Scientist: The target is the chi subunit of DNA polymerase III from Gammaproteobacteria: MTRVDFYILADADPGQRDHYTCRLVEKAWRRGLRIFIHCADEADAAQLDERLWTFRDRAFLPHERSPGSDDTAVVLGSGDQPPATFDLLVNRAPEPPLFFSQFERVAEVVNQDPAVRDPGRRRFAFYRDRGYSLHHHRIEEAAA

The starting design is an antibody Fv, numbered sequentially along each chain: VH: QVQLQESGAEVMKPGASVKISCKATGYTFTSYVMEWVKQRPGHGLEWIGEIDPGNGETYYNEKFKGKATFTADTSSNTAYMQLSSLTSEDSAVYYCARDRGGSGYWGQGTTLTVSS VL: DIELTQSPATLSVTPGDSVSLSCRASQSLFWFLHWYQQKSHESPRLLIKYTADLQSGIPSRFSGSGSGTDFTLSINSVETEDFGMYFCQQDNNKPFTFGGGTKLEIK

Folding the sequences together gives this model.
């Protein structure tokens, strides 16, 4: 049964949301998971793609744009079906993609910006109403 | 059609124990958490805790630890709450409710009166 | 524990009036705030889930809004069937807690 996790950031900064998303993906990748990132649109995919290359010095997170090769553990896409079997869906679209239940886990990163928060609230309600295992995590900013 | 049917009203003496039942119909009992809520006039609604009938896990509000004990019988699709060492402060209406917070399905309530 | 403070305690209105009921939390709830109606000798009835998600079968004159620590239940053009008690509840953190309630009564 698909497990859904919401990560709730304390700020409204889109850069911090992208950064947290990259760290979440890297952590899952280091655990040997295959990750599909479902982006809101092509502009979102392009921005996150660039961030994945640059979010940490000396770290390279191998990733491709959809349809990706069979060997790549991290693939970004928008509007498309994911290639092959994946373990983790990272959703950035305003609605859950129709294929979300094919994944063992779904991750949602939201913040205090109403443009992110309000669609995220509707997705939270959607998962809850369908009986999925649903968890949320408050993410405090790191100390200055 | 989801229904939660609670056991009938109880009149108990101080120091006794009581077991309130909540029979579930119309859904897969083991797929949803069952919550228990206390309502007293002048004290509003208080969340007692929850049980997951699928794995038997429980969580108690600290205020009710040692007072309330939850069990579930998956063969009869019935959740139970036992209240021990009853006092007049335990006189209330007790509800079962399906799902964690924001529950759309509630039992009809069980009135417990504790008096000497 | 997260305290929920509802105000006003009692709201007296004439059918057709529009009203707002307040629920204030002692800690940020994000969207984890729900609204119930309860009439005498009945179980609570869920109206709004997760701040603003209107439940099936609830009239569209009900709406919810807010975020963080301040939440509002709005009733546009109150009908006679709407009189009763209204409670907010949070499920942001255990133990889940309820507000003290607002009684909506006929003027």
């Amino acid at each position: 049964m698909t497990r859904v996790d919401f990560y709730i950031l304390a700020d409204a900064d889109p850069g911090q949301r992208d950064h947290y998303t990259c760290r979440l993906v890297e952590k899952a990748w280091r655990r040997g998971l295959r990750i599909f990132i479902h982006c809101a649109d092509e502009a979102d995919a392009a921005q996150l793609d660039e961030r994945l290359w640059t979010f940490r010095d000396r770290a390279f997170l191998p990733h491709e744009r959809s349809p990706g090769s069979d060997d790549t553990a991290v693939v970004l896409g928008s509007g498309d079906q994911p290639p092959a079997t994946f373990d983790l869906l990272v959703n950035r679209a305003p609605e859950p993609p129709l294929f979300f239940s094919q994944f063992e886990r779904v991750a949602e990163v939201v913040n205090q910006d109403p443009a992110v928060r309000d669609p995220g609230r509707r997705r939270f309600a959607f998962y809850r109403d369908r009986g999925y295992s649903l968890h949320h995590h408050r993410i405090e900013e790191a100390a200055a | 059609q989801v229904q939660l049917q609670e056991s009938g009203a109880e009149v108990m003496k101080p120091g006794a124990s009581v077991k309130i039942s909540c029979k579930a119909t119309g859904y897969t009992f083991t797929s949803y958490v069952m919550e228990w809520v206390k309502q007293r006039p002048g004290h509003g609604l208080e969340w007692i805790g929850e049980i997951d009938p699928g794995n038997g896990e429980t969580y108690y509000n600290e205020k009710f630890k040692g007072k309330a004990t939850f069990t579930a019988d998956t063969s009869s699709n019935t959740a139970y709450m036992q209240l021990s060492s009853l006092t007049s402060e335990d006189s209330a209406v007790y509800y079962c409710a399906r799902d964690r917070g924001g529950s759309g399905y509630w039992g009809q309530g069980t009135t417990l009166t504790v008096s000497s | 524990d997260i305290e929920l403070t509802q105000s006003p305690a009692t709201l007296s209105v004439t059918p057709g009036d529009s009203v707002s009921l307040s629920c204030r939390a002692s800690q940020s709830l994000f969207w984890f705030l729900h609204w119930y109606q309860q009439k005498s000798h009945e179980s609570p009835r869920l109206l709004i889930k997760y701040t603003a998600d209107l439940q099936s079968g609830i009239p569209s004159r009900f709406s919810g809004s807010g975020s963080g620590t301040d939440f509002t239940l709005s009733i546009n053009s109150v009908e006679t069937e709407d009189f009763g008690m209204y409670f907010c509840q949070q499920d942001n953190n255990k133990p889940f807690t309820f507000g003290g309630g607002t009684k909506l009564e006929i003027k």

How does it sit?

Colleague: All structures and binding outcomes here are computed, not measured. Light F30, W31 and F32 cover a patch including target F6, I8, V110 and F124, while light Y50 lies along a target helix. Heavy D99 forms a salt bridge with target R128, and light K49 with target D129.

Scientist: Take light L29W+A52T+N92L. Light L29 has no stable contact, light A52 grazes target R121, and light N92 hydrogen-bonds to target H136 and R138. Do these mutations reduce binding?

Colleague: Yes, predicted binding falls, so the start remains the parent. No reliable pose emerges to show which mutation is responsible.

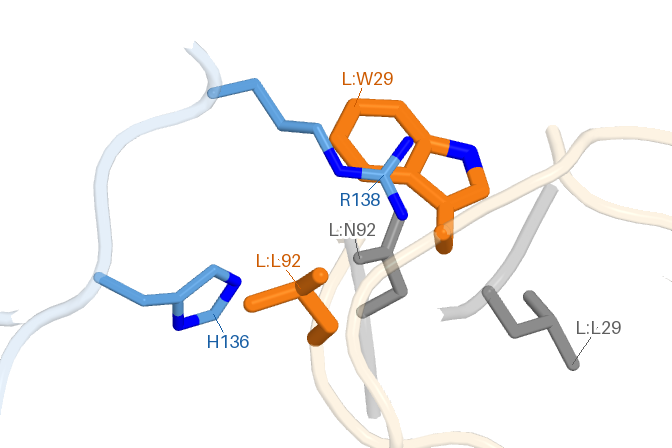
Light L29W+N92L is overlaid on the parent's pose by target H136 and R138, with old side chains gray, new ones orange and target residues blue. In every panel, a dashed line is a polar contact in that particular model; the description keeps to bonds found in a majority of the models.

Scientist: Light S28 hydrogen-bonds through its backbone to target R138, which light N92 also contacts. After light S28G+N92I, does binding go down?

Colleague: No, it is predicted to rise, and this becomes the parent. Light I92 keeps the backbone hydrogen bond to target H136 and rests against target R138, which light G28 only brushes. Isoleucine may suit arginine's hydrocarbon stem, though neither mutation is isolated.

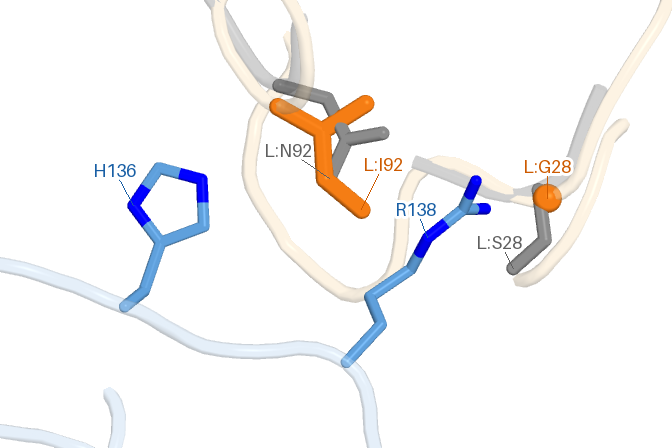
Light S28G+N92I is shown with target H136 and R138.

Scientist: Light F30 nestles among target I8, V110, N111, Q112 and R117. Does light F30H+I92N improve binding?

Colleague: No, predicted binding is far worse, with no dependable pose. Histidine may be too polar for this partly hydrophobic patch, but the isoleucine is lost too.

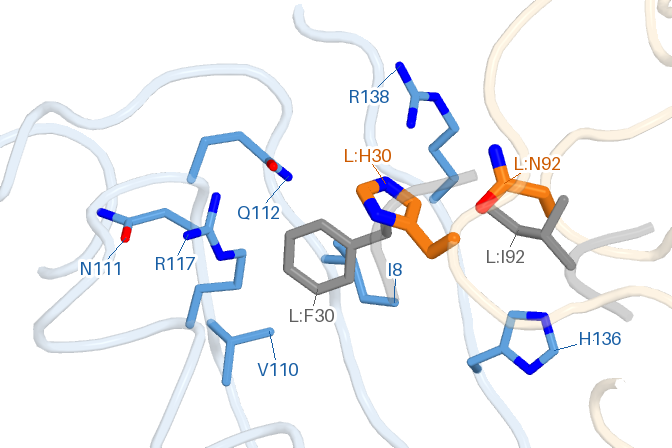
Light F30H+I92N appears with target I8, V110, R117, H136 and R138.

Scientist: Heavy Y32 rests on target G131. Does heavy Y32Q + light F30E+I92N tend to improve or spoil binding?

Colleague: It tends to spoil predicted binding. In a different pose, heavy Q32 hydrogen-bonds to target S133, light N92 bonds to target R138, and light E30 forms salt bridges with target R121 and R138. These polar contacts apparently cannot replace the lost packing.

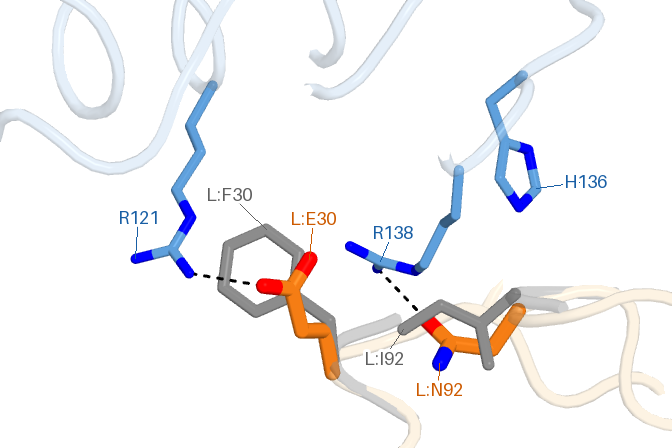
Light F30E+I92N is shown by target R121, H136 and R138, with the parent overlaid on the new pose.

Scientist: Heavy P53 has no lasting contact, heavy R100 makes a backbone hydrogen bond to target R128, and heavy G101 skims that arginine. Does heavy P53F+R100L+G101T reduce binding?

Colleague: No, predicted binding holds, and the parent stays. Heavy F53 and L100 make no stable contact, but heavy T101 hydrogen-bonds to target R128, and light S67 to target R117. Gains may offset losses.

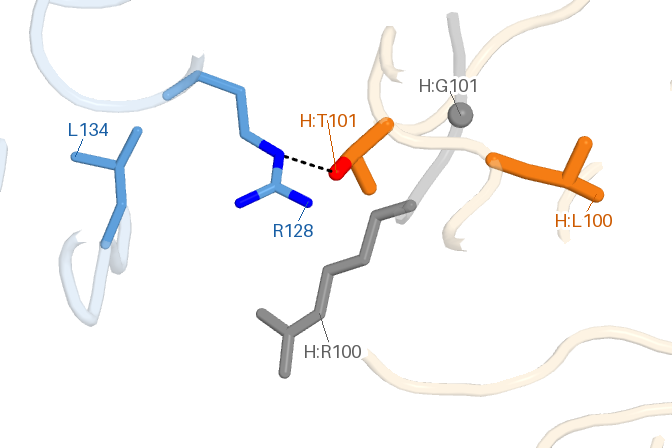
Heavy R100L+G101T is drawn with target R128 and L134.

Scientist: Light F30L+A52V replaces the ring on target V110 and the alanine near target R121. Does binding go down?

Colleague: Yes, predicted binding drops steeply, leaving no trustworthy pose. Leucine may lack the ring's broad surface, although the valine could contribute.

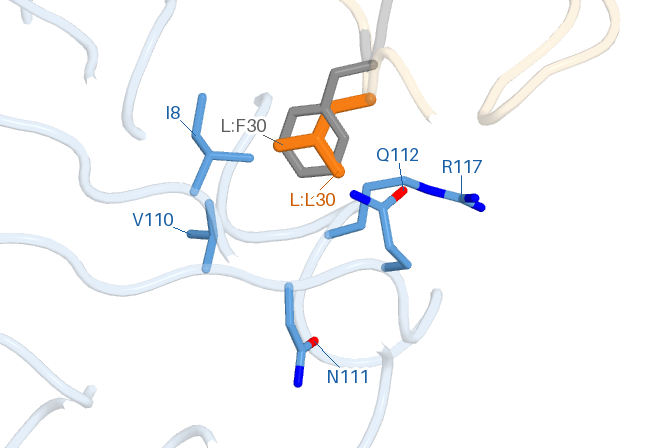
Light F30L appears with target I8, V110, N111, Q112 and R117.

Scientist: Heavy G101 grazes target R128, and light I92 contacts target H136 and R138. Does heavy G101N + light I92L improve binding?

Colleague: No, modelled binding worsens. The pose shifts, with heavy N101 bonding to target H136 and light L92 touching target I8 and R138. Other contacts form, but light F30 loses target V110, light W31 loses target R117, and light K49 loses its salt bridge, which may outweigh them.

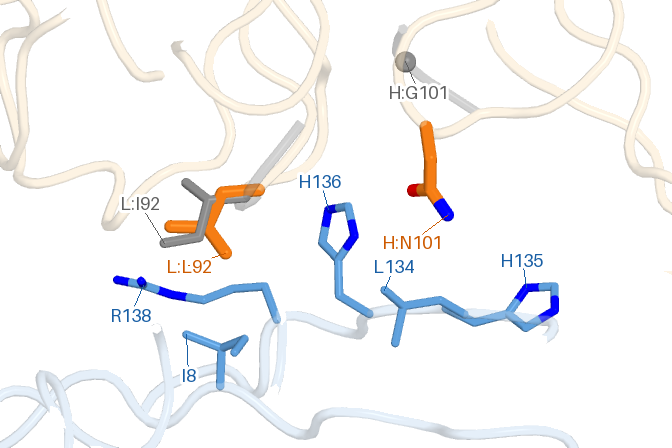
Heavy G101N + light I92L is shown by target I8, H136 and R138, with the parent overlaid on the new pose.

Scientist: Light N93 hardly reaches target R138. Does light N93D tend to improve or spoil binding?

Colleague: It improves predicted binding and joins the parent. Light D93 forms a salt bridge with target R138, and heavy R100 gains a hydrogen bond to the backbone of target L134. The likely benefit is a complementary charge without extra bulk.

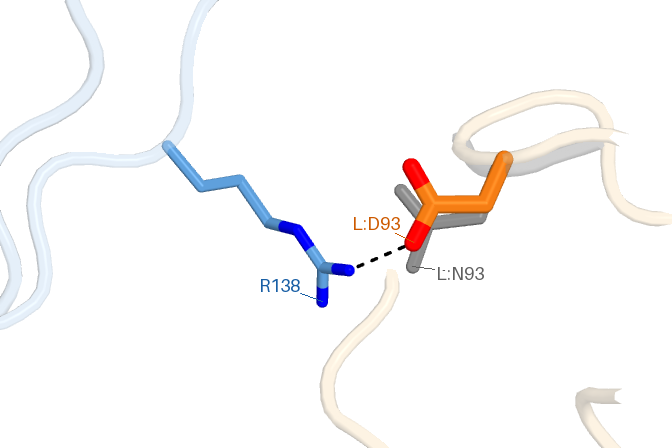
Light N93D is drawn with target R138.

Scientist: Heavy R100 now bonds to target R128 and L134, heavy G102 brushes target R128, and light I92 leans on target R138. Does heavy R100Y+G102Y + light I92F reduce binding?

Colleague: Yes, it is predicted to. Both tyrosines lie against target R128, and light F92 against target H136 and R138. However, heavy D99 and G101 lose their bonds to target R128, suggesting that the rings disrupt that polar network.

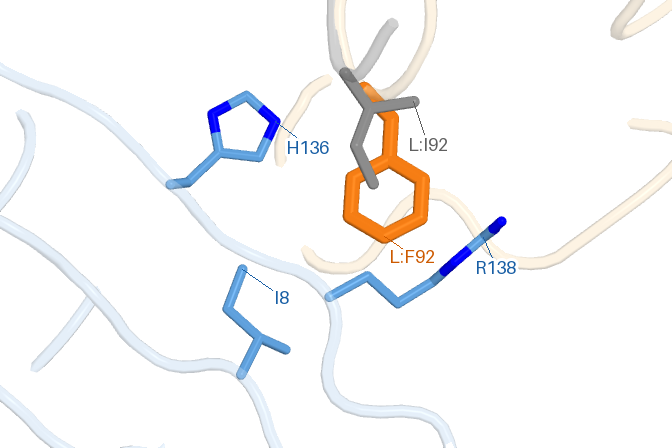
Light I92F appears with target I8, H136 and R138.

Scientist: Light Y50 lies across target R121, F124, A125 and R128, hydrogen-bonding to the last. After light F30I+Y50R, does binding go down?

Colleague: Yes, predicted binding falls sharply, and no pose is convincing. Losing two rings while adding positive charge near target arginines is a plausible cause.

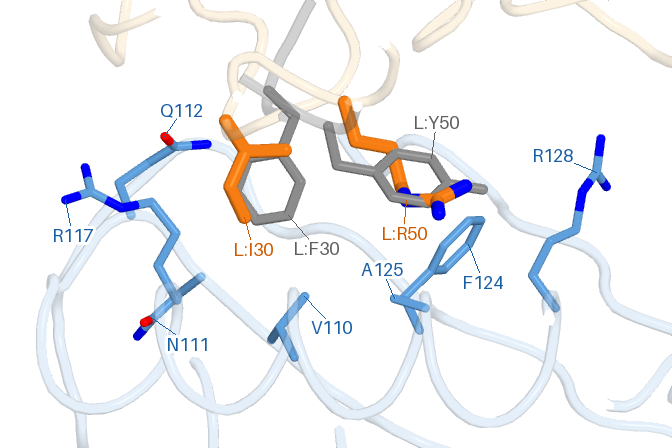
Light F30I+Y50R is shown with target V110, R117, F124, A125 and R128.

Scientist: Light I92 still holds its backbone bond to target H136. Does light I92L alone improve binding?

Colleague: No, computed binding is worse. Light L92 touches target I8 and R138 but loses that bond. Light D53 gains a salt bridge to target R128, while heavy D99 and R100 lose bonds there. Leucine and isoleucine differ only in branching, so shape probably affects how the antibody seats.

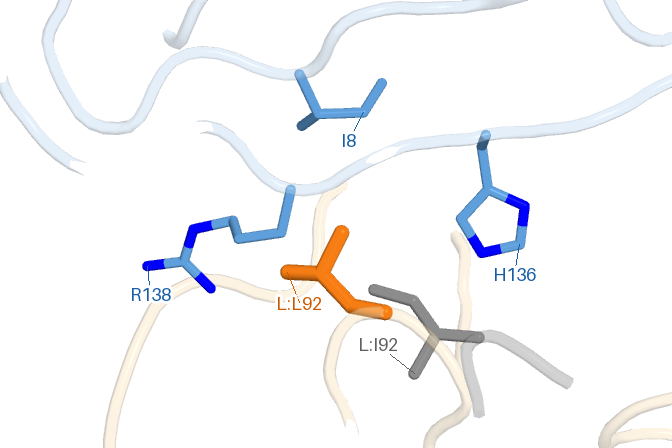
Light I92L is drawn with target I8, H136 and R138.

Scientist: Heavy F29 and V33 have no stable target contact, and light G28 skims target R138. Does heavy F29S+V33K + light G28S tend to improve or spoil binding?

Colleague: It improves predicted binding greatly, giving a new parent. None of the three gains a contact, so their own contacts don't explain it. Heavy Y32 gains a hydrogen bond to the backbone of target G131, and heavy D99 gains a backbone bond to target R128 as heavy R100 loses one. Perhaps the loops settle differently.

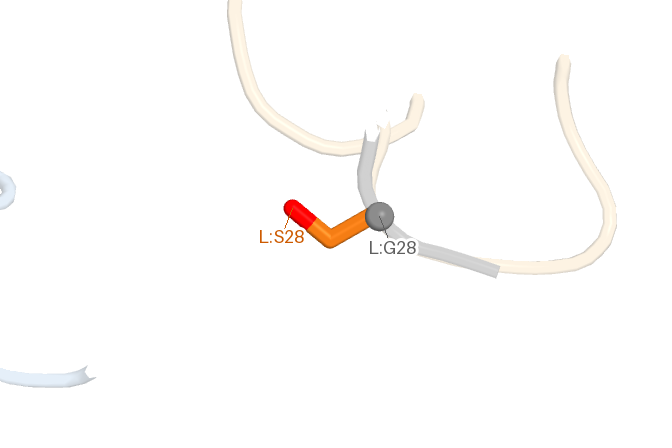
Light G28S is shown with no target residue close enough to draw.

Scientist: Heavy Y32 hydrogen-bonds to the backbone of target D129 and G131, and heavy R98 grazes target R128. Does heavy Y32K+R98K reduce binding?

Colleague: Yes, predicted binding is far weaker. Heavy K32 only brushes target R128, heavy K98 has no lasting contact, and heavy D99 and R100 lose hydrogen bonds. Either original residue may help position these loops.

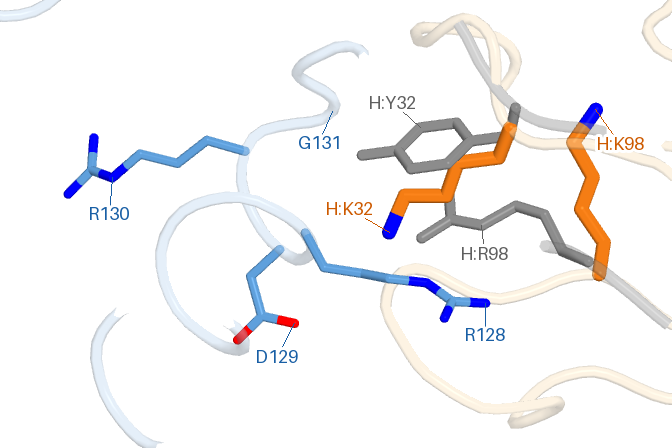
Heavy Y32K+R98K appears with target R128, D129, R130 and G131.

Scientist: Heavy Y32F+G101E removes that tyrosine's hydroxyl and a glycine whose backbone bonds to target R128. Does binding go down?

Colleague: Yes, a large drop is predicted. Heavy F32 still rests on target G131 but lacks the hydrogen bonds, while heavy E101 presses against target D129. Both the missing hydroxyl and charge repulsion could matter.

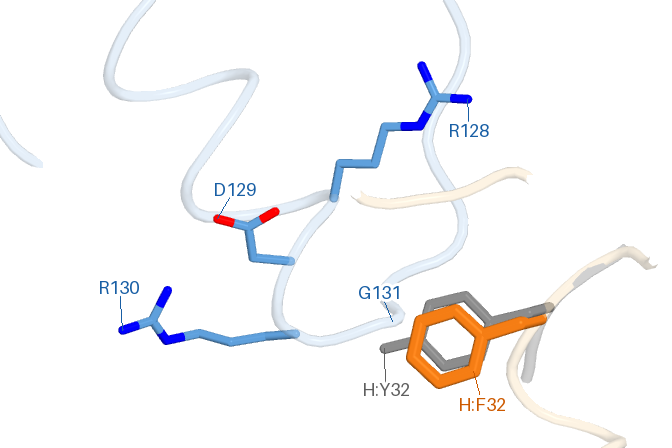
Heavy Y32F is drawn with target R128, D129, R130 and G131.

Scientist: Which design is best overall?

Colleague: The one carrying heavy F29S+V33K + light N92I+N93D, with light S28 restored. Its interface is confidently modelled, and predicted binding is far better than at the start: VH: QVQLQESGAEVMKPGASVKISCKATGYTSTSYKMEWVKQRPGHGLEWIGEIDPGNGETYYNEKFKGKATFTADTSSNTAYMQLSSLTSEDSAVYYCARDRGGSGYWGQGTTLTVSS VL: DIELTQSPATLSVTPGDSVSLSCRASQSLFWFLHWYQQKSHESPRLLIKYTADLQSGIPSRFSGSGSGTDFTLSINSVETEDFGMYFCQQDIDKPFTFGGGTKLEIK

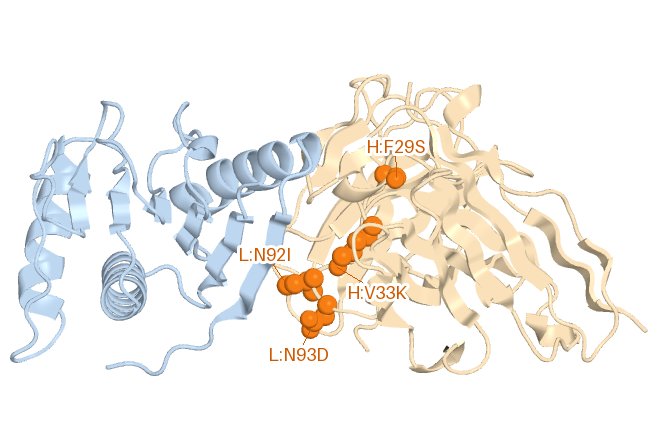
The whole final complex shows the target in pale blue, the binder in pale orange and side chains differing from the start as orange spheres.

Scientist: What does this target want from a binder?

Colleague: The predictions favor aromatics at light 30, 31, 32 and 50, covering the surface around target I8, V110 and F124, though light W31 and F32 are never varied. Beside target R138, they favor isoleucine at light 92 and aspartate at light 93. Around target R128, they favor heavy D99's negative charge and backbone bonds from heavy G101 and G102, with heavy Y32's hydroxyl and light K49's positive charge near target D129.

They disfavor leucine at light 92. Combined mutations also argue against replacing light F30, light Y50 or heavy Y32, crowding target R128 with rings, or placing an acid beside target D129.